Antibody variants against a helical surface of TnpV

A tryptophan sits among the helices that form this site on TnpV, a protein from Bacillota, with leucines and a scattering of acidic side chains for company. The binder is an antibody Fv. Every structure and outcome described here comes from computation, and none has been measured.

Target sequence: MEGIAGIQYREMNGVQIPVLEGVMSEEKMLASLNRYGRIAAQEMKRTDQAQYEMMLLSGKLMERLMKIQTEAEEYHEKLAESLLKTWTREDRTDPYNTLEMTNLRIQADMEAQKQVMEEIIHPRIG

Starting Fv: VH: QVQLVQSGAEVKKPGASVKVSCKAFGYWFTSFAIHWVRQAPGQGLEWVGWIRPRSGKTNYAQKFQGRVTMTRDTSISTAYMELSRLRSDDTAVYYCARDTPAYDKLDIWGQGTMVTVSS VL: DIQMTQSPSSVSASVGDRVTIACRASESIGNKLNWYQQRPGKAPQLLIYAASTLQSGVPSRFSGSGSGTDFTLTINSLQPEDFATYYCQQHNTENVTFGGGTKLEIK

Folding the sequences together gives this model.
Amino acid sequence: MEGIAGIQYREMNGVQIPVLEGVMSEEKMLASLNRYGRIAAQEMKRTDQAQYEMMLLSGKLMERLMKIQTEAEEYHEKLAESLLKTWTREDRTDPYNTLEMTNLRIQADMEAQKQVMEEIIHPRIG
Amino acid sequence: QVQLVQSGAEVKKPGASVKVSCKAFGYWFTSFAIHWVRQAPGQGLEWVGWIRPRSGKTNYAQKFQGRVTMTRDTSISTAYMELSRLRSDDTAVYYCARDTPAYDKLDIWGQGTMVTVSS
Amino acid sequence: DIQMTQSPSSVSASVGDRVTIACRASESIGNKLNWYQQRPGKAPQLLIYAASTLQSGVPSRFSGSGSGTDFTLTINSLQPEDFATYYCQQHNTENVTFGGGTKLEIK
């Protein structure tokens, strides 16, 4: 019953702070995010914990993370698909060779993640 | 930040060759094709070709077949375009641009390299 | 190769005007059409890709439309910084091609 009427408090760095009604808990927020949402949250918290906590308590953090994660996942999927298609053609990979196709897919996903981190996650976090 | 940085201006005589470089920063060089596009003074954009840095595979506009060679050095994230048997109508600014395969677009451009061919 | 024809080759307009630039492909290219802006002495910059999708950071006064062979770039409420040359470019084939350009001049 998090965020119900009335004010609840939790301790943070030896200080009691209010948990505002309707604001999602950090634990519930992280559970609802995809991989890039969780990565972005972790990077924001590491980079500027005070701002992270302020955005969390105001409810603005979830909105920002949803935008970041949607853009990141869409870019990843499109880039990985395009890389796999291109590399399959260039390497003349037999599409029925399950081991080769799996290895190329893994490599395409690794490269896509690197690119998402560099072009989407890191620039948004600072 | 993502950027492409090109080598400096070149002045060449007819019949010579020129090699322009394009160094990539801020992204994984091997994941994206590099296009070369030129622009003669007062003229429009003319596609020269592309290279895929992972494989080294190239594709050249028919006009440049036999005169252009595109290469890369993945260890320093650098693409090259060499144009041989230069003539005065090869005078142009030569750009490199990154092709983003997810969206089929040239989203990052180098600053351009002026190549002047004069006797 | 797919030929790209832009019209007009130049247009004069005033700040605040609405300008439309056309681009025609010699065969269907689906939605694989990009628009670039080039200011004098600068490299081209991507404005629109996939016919109608604005590149990040591009003002909303720019819009693109069309599919197949006929495409349009529209600039609503022209600003002083919009006076430049505009190029369309198809990316449907391995051999990309550019239109001839449209120079937008201040009246």

Numbering runs sequentially along each chain, without an antibody scheme. Binder residues are labelled heavy or light, and unlabelled residues belong to the target. In the starting model the heavy chain makes the contacts: CDR-H2 meets the tryptophan, Trp87, CDR-H1 lies by Glu111 and Gln115, and CDR-H3 covers the stretch from Tyr75 to Ser82. Each variant is built on and compared with the working design, the highest-ranked sequence so far.

Heavy W28T replaces a CDR-H1 tryptophan that rests against Lys114 and Gln115, with a backbone hydrogen bond to the latter. The variant ranks far higher and becomes the working design. Heavy Thr28 hydrogen-bonds to Gln115, and a small hydroxyl-bearing side chain probably suits this polar patch better than a bulky indole.

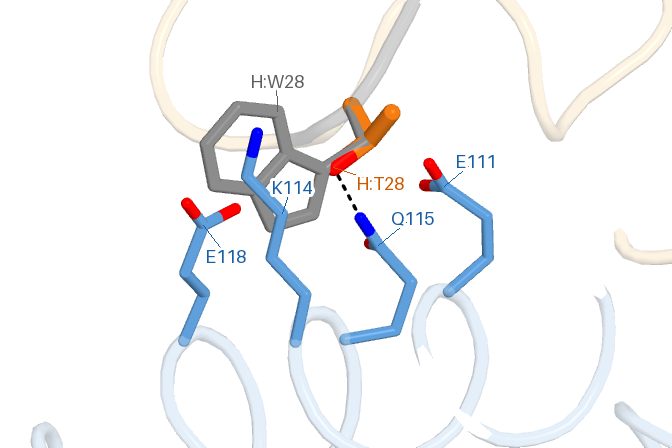
Heavy W28T beside Lys114 and Gln115, with the old side chain in gray, the new one in orange and target residues in blue. Throughout, dashed lines are the polar contacts of just the one model drawn; the description keeps to bonds found in a majority of the models.

Heavy S31I, in the same loop, changes a serine that touches Leu83 and hydrogen-bonds to Glu111. This swap is predicted to be advantageous and is carried forward. The isoleucine gives up the hydrogen bond but lies against Leu83, Glu111 and Gln115, while heavy Thr28 gains a hydrogen bond to Lys114. Covering the leucine and the aliphatic stems of its polar neighbours may be worth more than the lost bond.

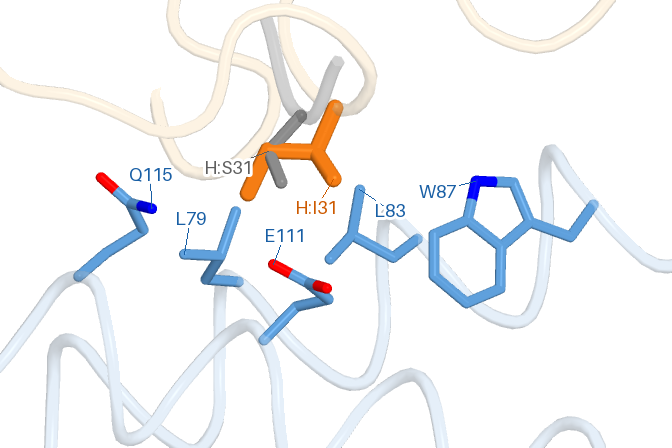
Heavy S31I with Leu83, Glu111 and Gln115.

In CDR-H2, heavy S55Y alters a serine that sits against Glu90 and hydrogen-bonds to it. It ranks lower, so the serine stays. The tyrosine leans on Glu90 and Asp91 and directs its hydrogen bond to Asp91, which suggests that the short link to Glu90 matters more than added surface.

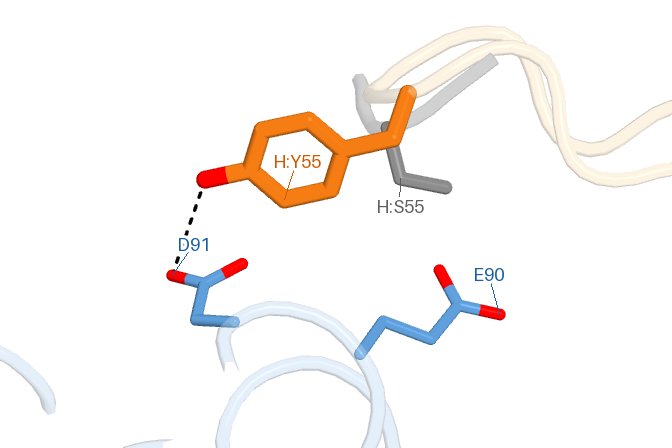
Heavy S55Y next to Glu90 and Asp91.

Next door, heavy R54H exchanges an arginine that lies against Trp87 and forms a salt bridge with Asp91. The change is predicted to be damaging and is set aside. Histidine still meets Trp87 and hydrogen-bonds to Asp91, but being mostly neutral, it likely makes up only part of the charge pairing.

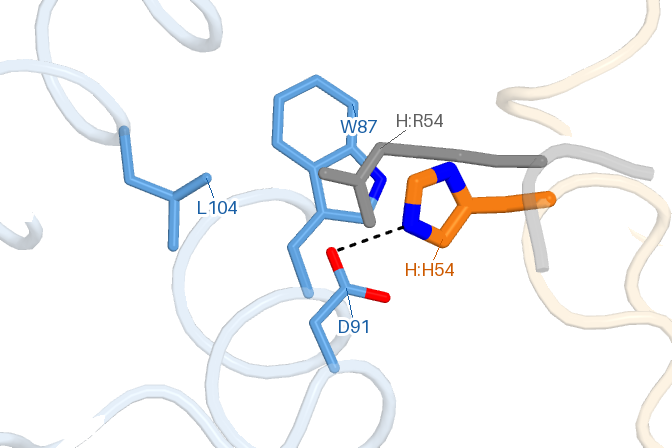
Heavy R54H with Trp87 and Asp91.

Heavy P101K acts on CDR-H3, where the proline contacts Leu79 and makes a backbone hydrogen bond to Ser82. The variant ranks lower than the working design. Lysine loses both interactions and hydrogen-bonds to Thr86, while heavy Phe32 picks up contact with Leu79. The proline ring plausibly supplies a compact nonpolar surface as well as restraining the loop.

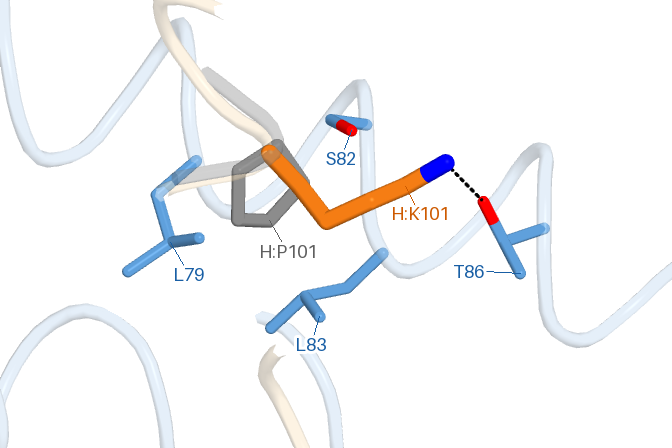
Heavy P101K with Leu79, Ser82 and Thr86.

Heavy P101L puts leucine in place of that same proline beside Leu79 and Ser82. The prediction is that it is damaging, and proline is retained. The backbone bond to Ser82 survives, but the Leu79 contact again passes to heavy Phe32. Elsewhere, heavy Arg54 gains a salt bridge with Glu90 and heavy Lys57 parts from that glutamate. Hydrophobicity alone seems unable to stand in for proline's shape.

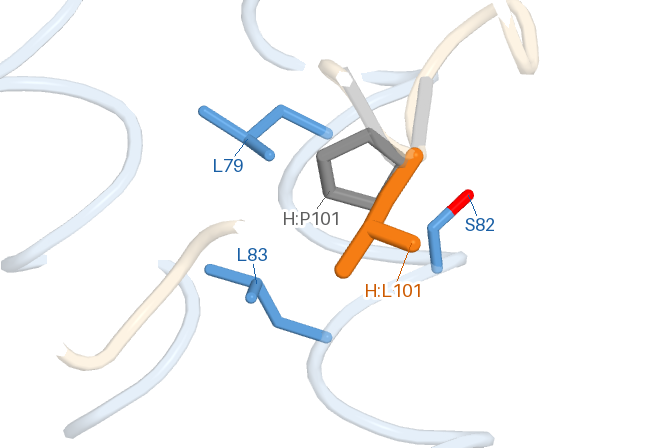
Heavy P101L near Leu79, Ser82 and Leu83.

One position along, heavy A102R replaces an alanine nestled among Tyr75, Lys78 and Leu79. This one ranks far lower and is dropped. Arginine makes a backbone hydrogen bond to Ser82 but keeps only Lys78 of the old neighbours. The spot is probably too tight for a long side chain, and a positive charge beside the lysine may add to the cost.

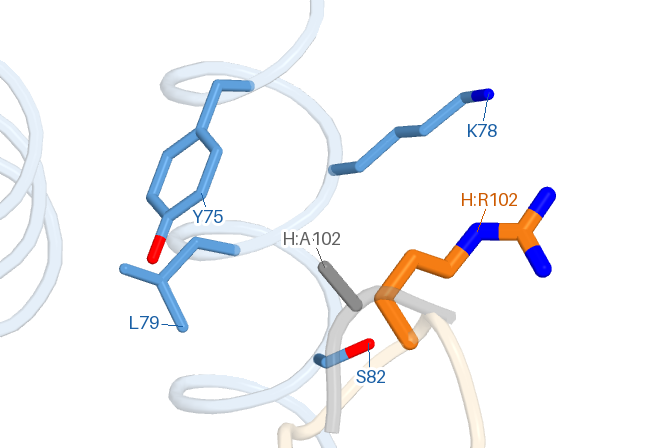
Heavy A102R among Tyr75, Lys78, Leu79 and Ser82.

Heavy I31F returns to the CDR-H1 isoleucine that contacts Leu83, Glu111 and Gln115. It is predicted to be severely damaging, and isoleucine remains. The complex cannot be modelled with confidence, so there are no new contacts to interpret, though the ring may simply be too large.

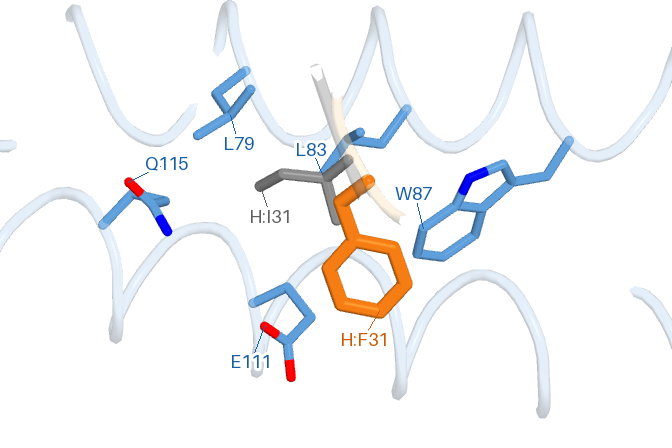
Heavy I31F with Leu83, Glu111 and Gln115.

With heavy R54L, leucine takes over from the arginine engaged with Trp87 and Asp91. The result ranks far lower and is not kept. Leucine still touches Trp87, but the salt bridge is gone and heavy Arg52 loses contact with Thr86. Covering the tryptophan is apparently insufficient without a partner for Asp91.

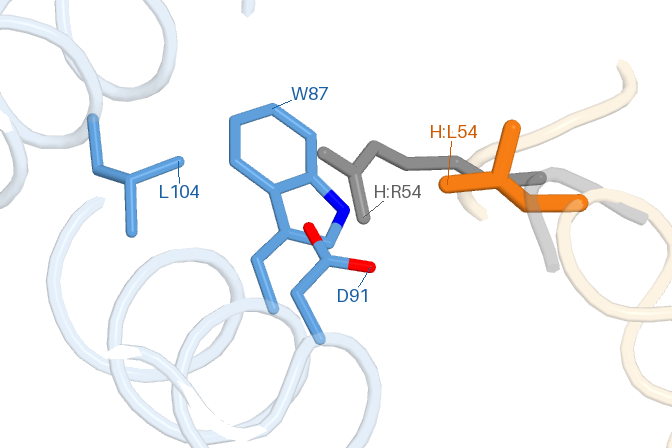
Heavy R54L beside Trp87 and Asp91.

Heavy R54W places an indole at the same position facing Trp87 and Asp91. The swap is predicted to be strongly damaging, leaving the working design unchanged. The new ring abandons both partners, touching Thr86 and hydrogen-bonding to Glu90 instead. Heavy Arg52 loses Thr86 and heavy Lys57 loses Glu90. This rearrangement seems to outweigh any relief from heavy Arg52 no longer lying near the like-charged Arg89.

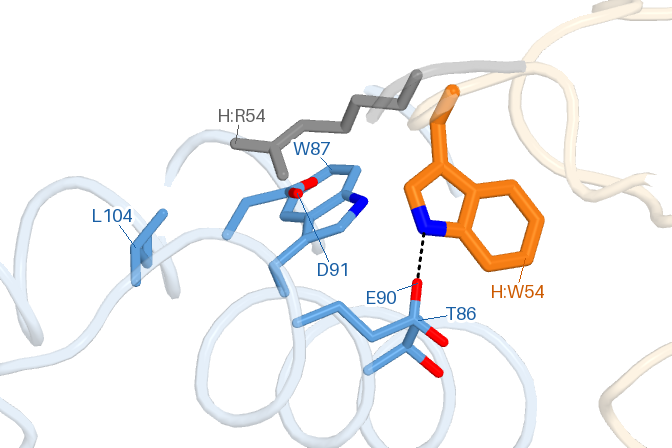
Heavy R54W with Thr86, Trp87, Glu90 and Asp91.

Heavy Y27N changes a CDR-H1 tyrosine that only grazes Gln115, Glu118 and Glu119. It is predicted to be tolerated, ranking about level, and the working design keeps tyrosine. Asparagine makes a backbone hydrogen bond to Glu118. Heavy Pro101 reaches Leu83, heavy Ala102 trades its Leu79 contact for a backbone bond to Ser82, and heavy Thr28 loses its bond to Lys114. These gains and losses may roughly cancel.

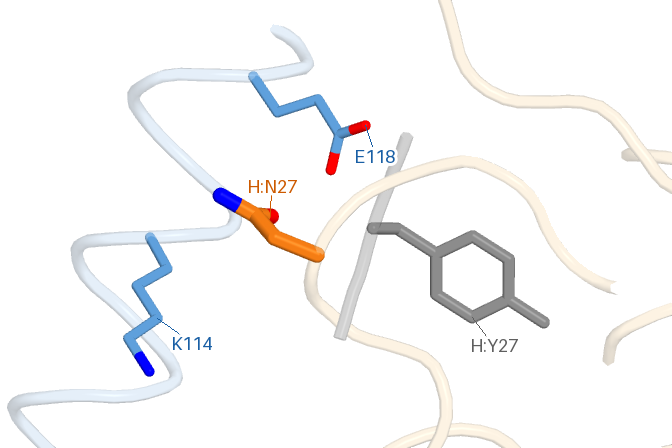
Heavy Y27N near Lys114 and Glu118, with the old binder superimposed on the new pose.

Heavy I31R introduces a positive charge where isoleucine meets Leu83, Glu111 and Gln115. The variant ranks far lower and is discarded. No reliable binding pose emerges, so contacts cannot explain the result. Although Glu111 offers an opposite charge, arginine, like phenylalanine, may exceed the room available.

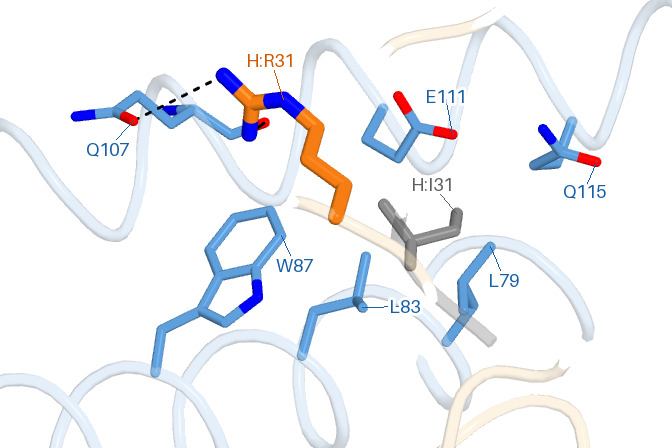
Heavy I31R with Leu83, Gln107, Glu111 and Gln115.

Heavy R54F substitutes a phenyl ring for the arginine side chain spanning Trp87 and Asp91. It is predicted to be very damaging, and arginine stays. Phenylalanine touches both residues but cannot pair with the carboxylate. Heavy Arg52, heavy Lys57 and heavy Pro101 also lose their packing against Thr86, Glu90 and Leu79, respectively. Histidine, the only replacement here to keep a polar link to Asp91, costs the least, which points to that link as the important feature.

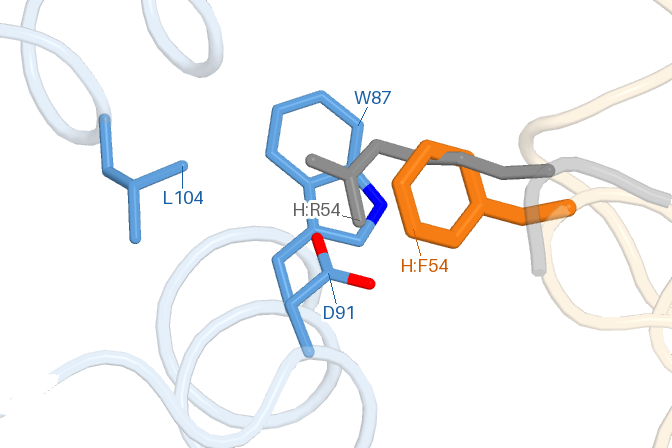
Heavy R54F next to Trp87 and Asp91.

Heavy A102G removes the methyl group of the CDR-H3 alanine lying against Tyr75, Lys78 and Leu79. It ranks higher and becomes the working design. Glycine gives up that packing and forms a backbone hydrogen bond to Ser82, while heavy Thr100 gains contact with Tyr75 and heavy Pro101 with Leu83. Arginine at this position also bonds to Ser82, so the bond alone is an unlikely explanation. More plausibly, glycine's small size and flexibility let the neighbouring residues settle against the helix.

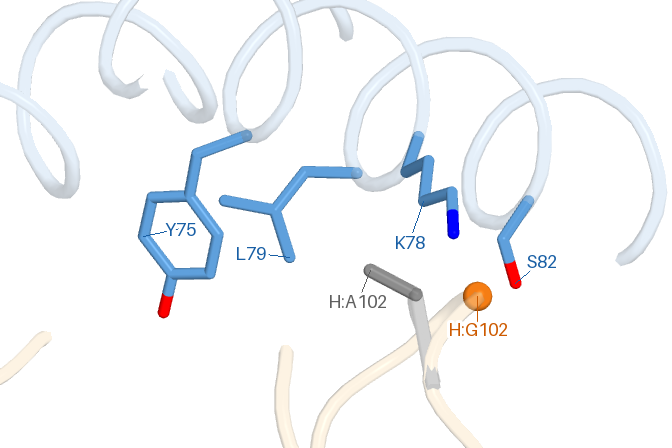
Heavy A102G among Tyr75, Lys78, Leu79 and Ser82.

The best design of the series is heavy W28T+S31I+A102G. It ranks far higher than the start, and its interface is modelled with confidence.

Final Fv: VH: QVQLVQSGAEVKKPGASVKVSCKAFGYTFTIFAIHWVRQAPGQGLEWVGWIRPRSGKTNYAQKFQGRVTMTRDTSISTAYMELSRLRSDDTAVYYCARDTPGYDKLDIWGQGTMVTVSS VL: DIQMTQSPSSVSASVGDRVTIACRASESIGNKLNWYQQRPGKAPQLLIYAASTLQSGVPSRFSGSGSGTDFTLTINSLQPEDFATYYCQQHNTENVTFGGGTKLEIK

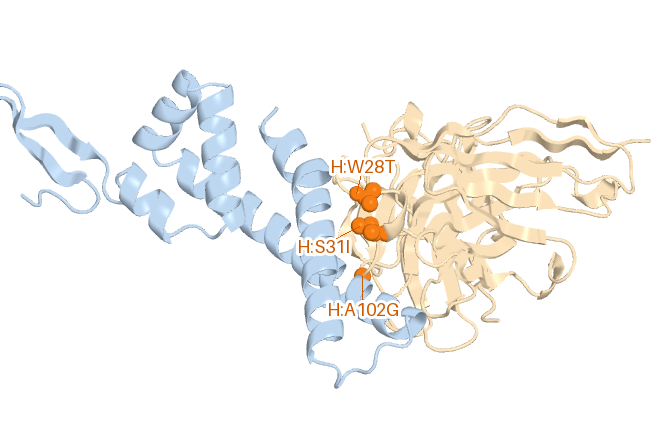
The whole final complex, with the target in pale blue, the binder in pale orange and the side chains that differ from the start as orange spheres.

For this target, the predictions favor an interface carried by the three heavy-chain loops. In CDR-H1, that means a small polar residue like heavy Thr28 facing Lys114 and Gln115, and a medium-sized aliphatic one like heavy Ile31 against Leu83. In CDR-H2, they favor heavy Arg54, which both covers Trp87 and pairs with Asp91, beside a small heavy Ser55 bonded to Glu90. In CDR-H3, they favor the compact heavy Pro101 and heavy Gly102 against Leu79, Ser82 and Leu83. The salt bridges from heavy Arg52 to Glu90 and heavy Arg98 to Glu119, and the packing of heavy Tyr103 against Tyr75 and Lys78, persist in the model, though no variant tests them.

Heavy position 27 appears to allow some latitude. The predictions argue against tryptophan at heavy 28, large side chains at heavy 31, 55 and 102, replacing the proline at heavy 101, and any residue at heavy 54 that gives up the salt bridge to Asp91.